Designing a minibinder against a PAS domain

The binder covers two neighbouring surfaces of its target, a PAS domain-containing protein. One is the N-terminal segment, a short strand followed by a leucine-rich helix. The other is a β-sheet face with hydrophobic side chains bordered by charged ones.

Target sequence: MKDTKLRYGTLLQLVENAQDGIVVAEKEDHDTILIYVNPAFEKLTGYNADEILYQDCRFLQGSDTEPDAVKTIRSAIDTAKPVRTILKNYRKDGTSFWNELSVTPFYDEVDQLTYYIGIQKDVTEEVELKNQLEAAQAKIAELEKQLEAGKV

The binder has 70 residues, forming three helices and a short strand.

Starting binder: FVVEQAAREIAELHKDDPDAFALASAVTIMLVARRESGVPPGEPPPEPFEDEASEEMLRAVRELLERQRQ

The predicted pose of the binder on its target:
């Protein structure tokens, strides 16, 4: 098909088949309530939609989720600003993963509601590789320092 | 209007990730289509039209669809 007209069902299939977690939430006073999650989000987090719909999305945070990332997300939500950050989240079974979370606000004047579109990527492998690279680079710098000191 | 502002914010946020831009765009288009249709909950909303979405959003969605067909 050379020119496919976009249909609502096609857009929904795109979102349902995506590899990234996709959620839609709405702002209700101090809470940000999930109204849609796709299958990739269910698979990523281990939660079924019927367990988490119509609940505040903070359930993924754990005791060692980074406080600065939490503040950044909260500030963006409270000011209706887009945000993209990486934070540690926890699956239903208690295991952790690094989530690259993107949140985009969408204000609907008819409903007088702000919707938030969240995209979650599991970036655990990338984060671990970056940490390994940084550790190796720090080790090289330390060894180079030792070599320079030995010249004297 | 609102879609144009959302398109700029989504594009800036996902400038290095065309798939994420396409997915966020698809969701935005669907939210607008449901709102503007007024269709009862038991019926499918009308098809989105290209003049209700930015050209960049439509291109990104079409390109992602093409990749998924492979």
């Amino acid at each position: 098909m050379k020119d496919t007209k976009l249909r609502y069902g096609t857009l929904l299939q795109l979102v349902e088949n995506a590899q990234d977690g996709i959620v839609v939430a709405e702002k209700e006073d101090h809470d940000t309530i999930l109204i849609y999650v796709n299958p990739a989000f269910e698979k990523l987090t281990g939660y079924n939609a019927d367990e988490i719909l119509y609940q505040d999305c903070r359930f993924l945070q754990g005791s060692d989720t980074e406080p600065d990332a939490v503040k950044t997300i909260r500030s963006a939500i409270d000011t209706a600003k887009p945000v993209r950050t990486i934070l540690k989240n926890y699956r239903k079974d208690g295991t952790s993963f690094w989530n690259e979370l993107s949140v985009t606000p969408f204000y609907d004047e008819v409903d007088q509601l702000t919707y938030y579109i969240g995209i979650q990527k599991d970036v655990t492998e990338e984060v671990e590789l970056k940490n390994q690279l940084e550790a190796a680079q720090a080790k090289i710098a330390e060894l180079e320092k030792q070599l320079e000191a030995g010249k004297v | 209007f609102v879609v144009e502002q959302a398109a700029r914010e989504i594009a800036e946020l996902h400038k290095d990730d065309p798939d994420a831009f396409a997915l966020a765009s698809a969701v935005t288009i669907m939210l607008v289509a449901r709102r503007e249709s007024g269709v009862p909950p038991g019926e499918p909303p009308p098809e989105p039209f290209e003049d209700e979405a930015s050209e960049e959003m439509l291109r990104a969605v079409r390109e992602l669809l093409e990749r998924q067909r492979q």

All structures and binding outcomes here are computed predictions, not measurements. Each candidate makes one or more substitutions in the incumbent, the best design so far, and is compared with it.

1. Problem: Should we expect A33V with R69T to boost binding? Solution: No, expect about the same binding, so the starting design remains the incumbent. On binder helix 2, valine turns alanine's glancing contact with target Y8 into a fuller one, to no evident benefit. Position 69, on helix 3, has no lasting contact with the target as either residue.

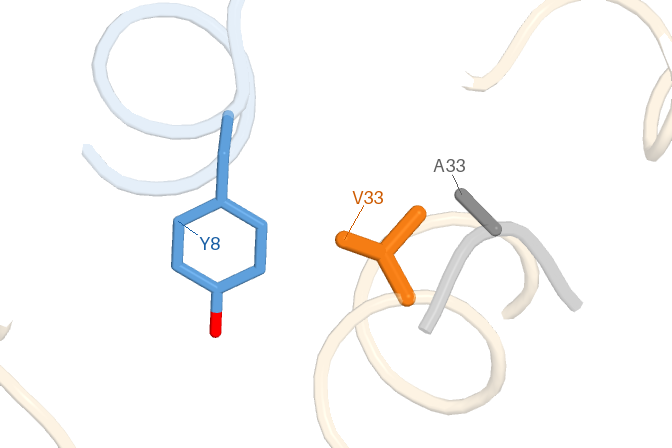
A33V beside target Y8, with the old side chain in gray, the new one in orange and the target in blue. These views use one predicted model apiece and draw its polar contacts as dashes; the description keeps to bonds found in a majority of the models.

2. Problem: Is L65F predicted to weaken or strengthen the association? Solution: Neither, by the prediction, and the incumbent stays. Phenylalanine on helix 3 lies against target T10 and L14, as leucine does, while binder A26 picks up target L11. This spot seems to accept either hydrophobic side chain.

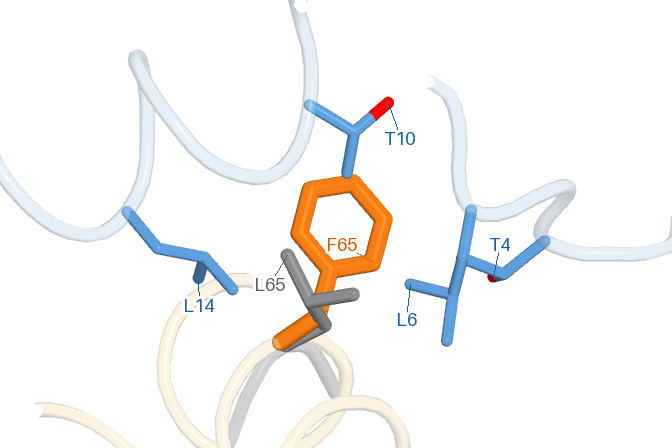
L65F with target T4, L6, T10 and L14.

3. Problem: What happens to predicted binding when the binder carries F1S? Solution: Binding is expected to improve, and this candidate becomes the incumbent. Neither phenylalanine nor serine at the binder's N-terminus keeps in touch with the target, so the contacts do not explain the gain.

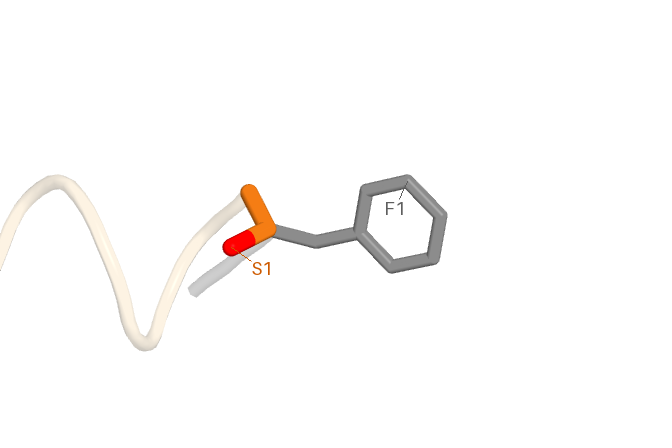
F1S, with no target residue near enough to be drawn.

4. Problem: Would L31R be expected to bind less well than the incumbent? Solution: Yes, predicted binding is far worse, and the substitution is dropped. Leucine on helix 2 nestles among target V24, F106, Y115 and I117. The arginine variant cannot be placed reliably on the target, so its contacts are unknown. A likely cause is the cost of burying a charge in this hydrophobic patch.

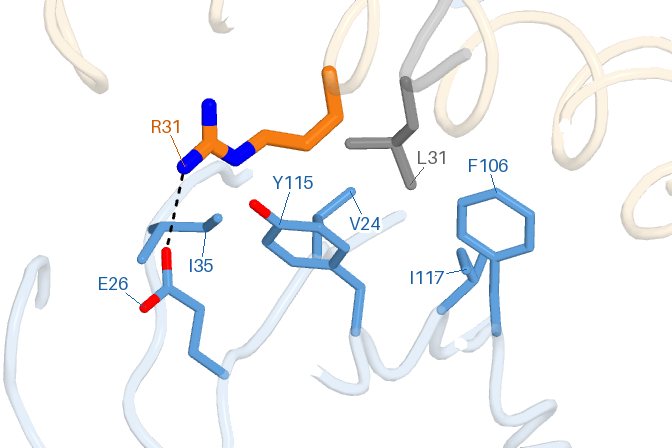
L31R with nearby target residues, including V24, F106, Y115 and I117.

5. Problem: Should we expect M30L, E50D and R62E together to boost binding? Solution: No, expect a decline, and the incumbent stays. On helix 2, methionine reaches target Y8, L11, L12 and V15, whereas leucine keeps only Y8 and L11. In the binder's strand, E50D gives up contact with target K5 and a hydrogen bond to the L6 backbone. On helix 3, R62E loses a hydrogen bond to the backbone of target T4. Shorter reach may be the common trouble, but no substitution is isolated.

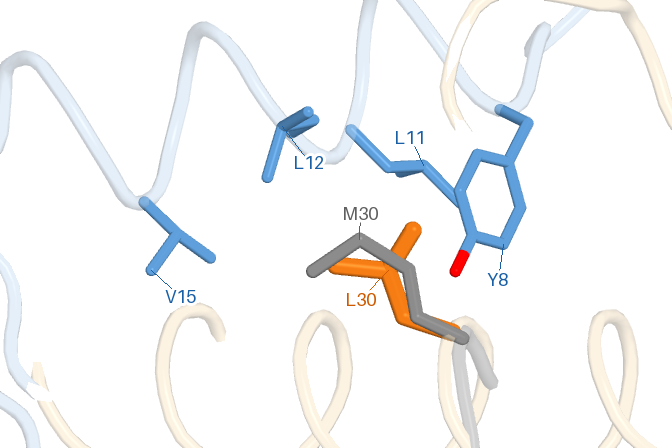
M30L with target Y8, L11, L12 and V15.

6. Problem: Does D51V with V61M weaken or strengthen the modelled association? Solution: It is predicted to strengthen it, and both substitutions are carried forward. Aspartate in the binder's strand has no stable partner on the target, while valine rests against target L6 and forms a backbone hydrogen bond with T4. On helix 3, methionine trades valine's contact with target L6 for L11 and L14. Valine's preference for strands and methionine's length could both contribute.

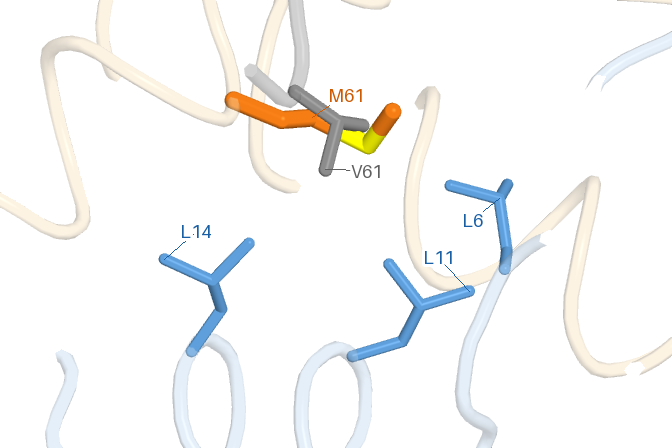
V61M with target L6, L11 and L14.

7. Problem: What happens to predicted binding with I29H, E50R and V51L? Solution: It is expected to deteriorate, so none is kept. Isoleucine on helix 2 meets target L6 and L11, but the more polar histidine only grazes L11. E50R retains target K5 and removes a like-charge pairing with D3. V51L adds target L11 but loses the backbone bond to T4, and binder F49 loses its own to target L6. Poorer strand pairing and hydrophobic cover may outweigh any electrostatic relief.

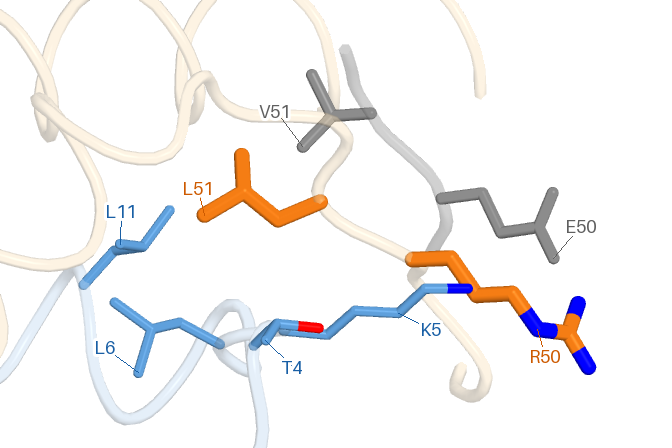
V51L and E50R with target T4, K5, L6 and L11.

8. Problem: Would A26M with A53Y be expected to bind less well than the incumbent? Solution: Yes, far less well in the prediction, and both are discarded. On helix 2, A26M shifts contact from target L11 to L14 and V15. In the loop after the strand, A53Y exchanges a backbone bond with target K2 for contact with T4 and L6. Binder V51 and L58 lose target L6, and binder M61 loses target L14, suggesting that the added bulk displaces its neighbours.

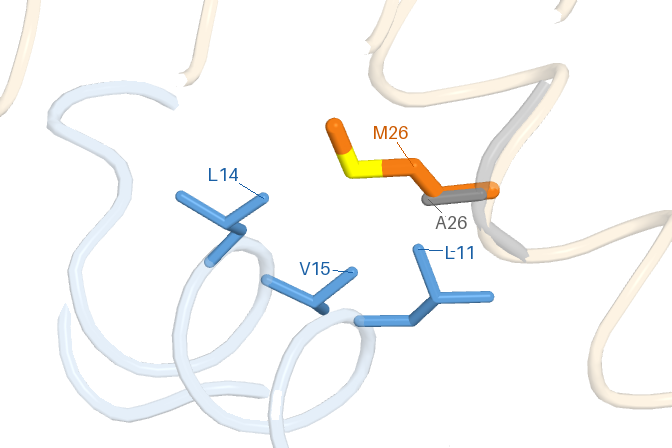
A26M with target L11, L14 and V15.

9. Problem: Should we expect L58M, M61I and Q68Y, all on helix 3, to boost binding? Solution: No, expect a decline, leaving the incumbent in place. L58M adds target K5 to T4 and L6, while M61I keeps target L11 but swaps L14 for L6. Tyrosine preserves glutamine's contacts with target L14 and N17, including the hydrogen bond to the L14 backbone. Elsewhere, binder E47 loses target R7 and Y8. The decline cannot be assigned to any one change.

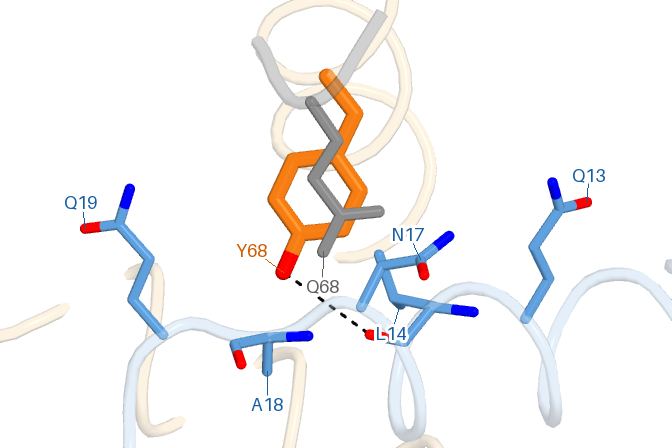
Q68Y with target Q13, L14, N17, A18 and Q19.

10. Problem: Is T28L predicted to weaken or strengthen the association? Solution: Neither, as computed binding stays about level, and the incumbent stands. Both threonine and leucine on helix 2 lean against target F106. Helix 1 reshuffles its contacts, with binder V3 and A6 gaining F106, V2 losing it, and H14 losing a hydrogen bond to target S102. These changes may cancel out.

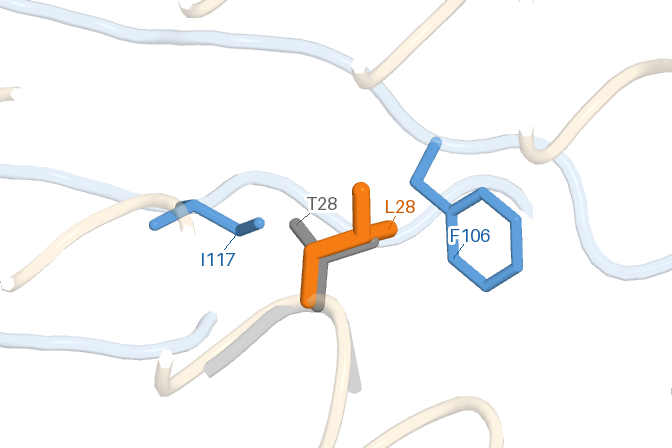
T28L with target F106 and I117.

11. Problem: What happens to predicted binding when T28L comes with I29L and P48D? Solution: It is expected to improve, and all three enter the incumbent. Binder L28 again meets target F106, and L29 keeps target L11 while releasing L6. In the loop before the strand, P48D leaves target K5 and only brushes R7, though their opposite charges might help. Binder A24 also gains target I119. Since T28L alone is neutral, the gain presumably needs at least one of its companions.

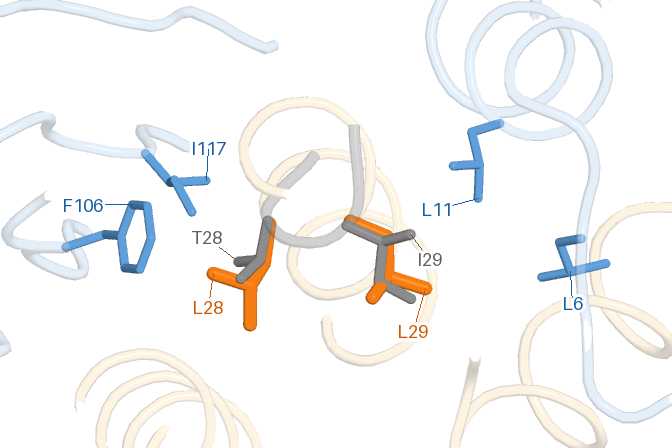
T28L and I29L with target L6, L11, F106 and I117.

12. Problem: Would H14S with L28I be expected to bind less well than the incumbent? Solution: Yes, a large drop is predicted, and neither is kept. Locally, both add contacts: serine on helix 1 hydrogen-bonds to target S102, which histidine only skims, and isoleucine reaches target I117 as well as F106. However, binder D16 loses its salt bridge to target R84, and binder E9 and A24 lose target P82 and I119, respectively. The binder may sit less well on the sheet, even though its R35 gains a salt bridge to target D108.

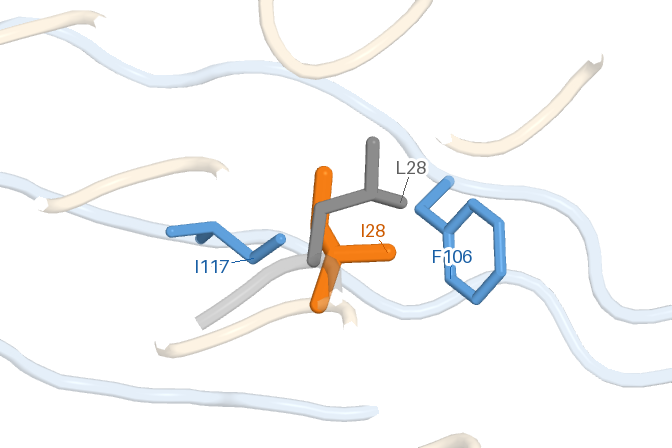
L28I with target F106 and I117.

13. Problem: Should we expect A24V with V51F to boost binding? Solution: No, expect a steep decline, and the incumbent stays. On helix 2, A24V adds target T104 to I119. V51F keeps the backbone bond that the incumbent now makes with target L6 and adds contacts with L6, R7 and L11. Meanwhile, binder M30 loses target V15, and binder E52 loses its hydrogen bond to target T4. The larger side chains may gain their contacts at the expense of the surrounding fit.

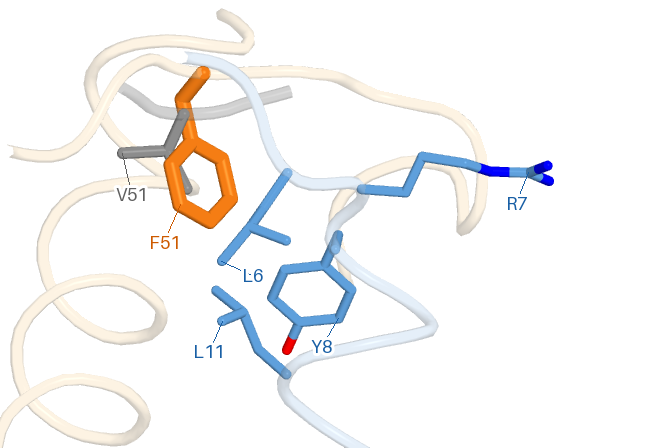
V51F with target L6, R7, Y8 and L11.

14. Problem: Does E50F with L65G weaken or strengthen the modelled association? Solution: It is predicted to do neither, so the incumbent remains. Phenylalanine in the strand keeps glutamate's contacts with target K5 and R7 and adds L6. Glycine on helix 3 gives up leucine's contact with target Q13 and most of that with L14. Either the effects offset each other or both positions are tolerant.

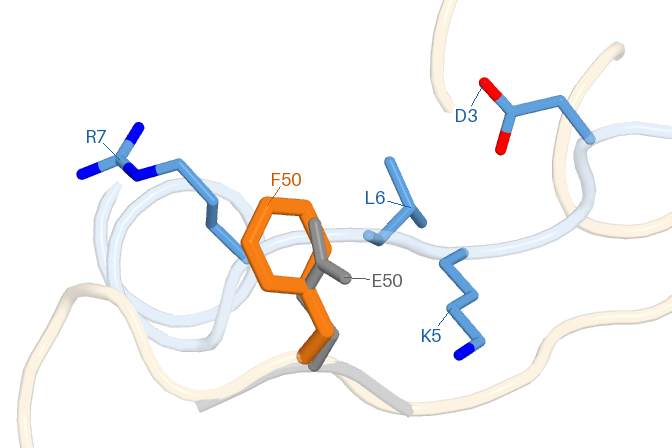
E50F with target D3, K5, L6 and R7.

15. Problem: What happens to predicted binding with D16E, L29R and A33L? Solution: It is expected to deteriorate sharply, and the candidate is set aside. D16E, in the loop after helix 1, preserves the salt bridge to target R84, and A33L stays against target Y8. L29R all but loses target L11. A charge beside that leucine is a plausible culprit, echoing the histidine tried here earlier, although the other substitutions may share the blame.

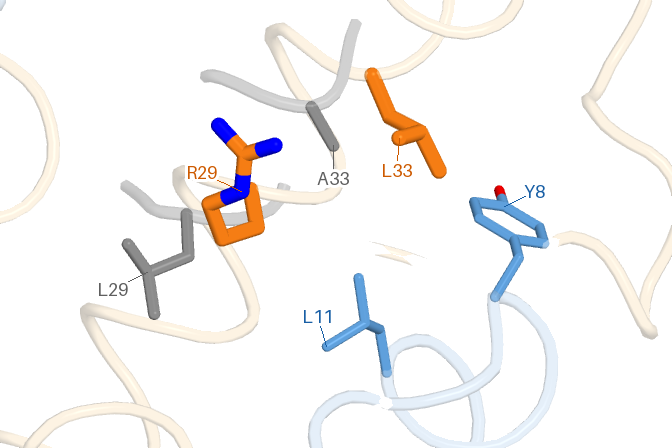
A33L and L29R with target Y8 and L11.

16. Problem: Would E9H, L28F and E52F together be expected to bind less well than the incumbent? Solution: Yes, weaker binding is predicted, and none is kept. On helix 1, E9H loses target P82. In the strand, E52F forfeits a hydrogen bond to target T4 and makes only faint contact with M1, T4 and K5. L28F stays on target F106, but binder V2 and V3 lose that ring, perhaps through crowding.

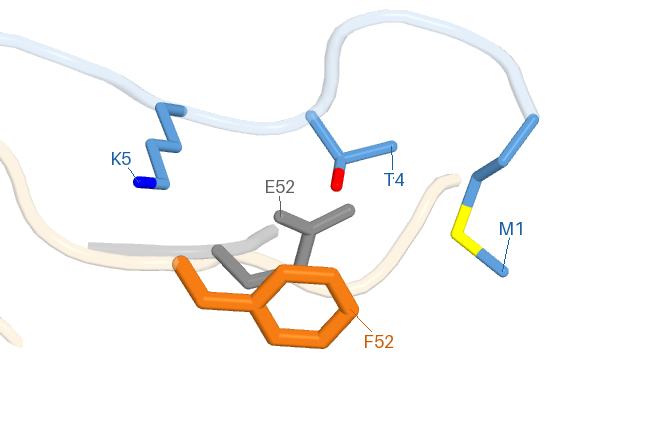
E52F with target M1, T4 and K5.

The best design overall is candidate 11, which carries F1S, T28L, I29L, P48D, D51V and V61M. It is predicted to bind far better than the start, and its interface is modelled with confidence.

Final binder: SVVEQAAREIAELHKDDPDAFALASAVLLMLVARRESGVPPGEPPPEDFEVEASEEMLRAMRELLERQRQ

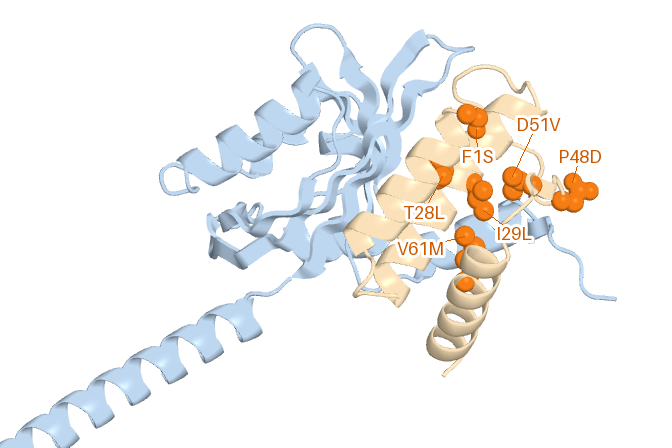
The final complex, with the target in pale blue, the binder in pale orange and side chains that differ from the start as orange spheres.

What does this target want from a binder? The predictions favor a hydrophobic face on helix 2, with L28 and L31 against target F106, L29 against target L11, and a long, flexible M30 spanning the target helix from Y8 to V15. They also favor a binder strand paired with the target's N-terminal backbone, with V51 in that strand accompanied by M61 on helix 3, near target L6 and L14. At the rim, the best design keeps salt bridges from binder D16 to target R84 and from binder D17 to target K121. Serine is preferred to phenylalanine at binder position 1 for reasons the contacts leave open, and position 65 appears forgiving.

The clearest thing to avoid is arginine at binder position 31. Evidence from combined substitutions is less certain, but it argues against polar or charged residues at 29, extra bulk at 24, 26, 51 and 53, and the pairing of H14S with L28I. Throughout, a new contact is worth judging alongside whatever the rest of the interface loses.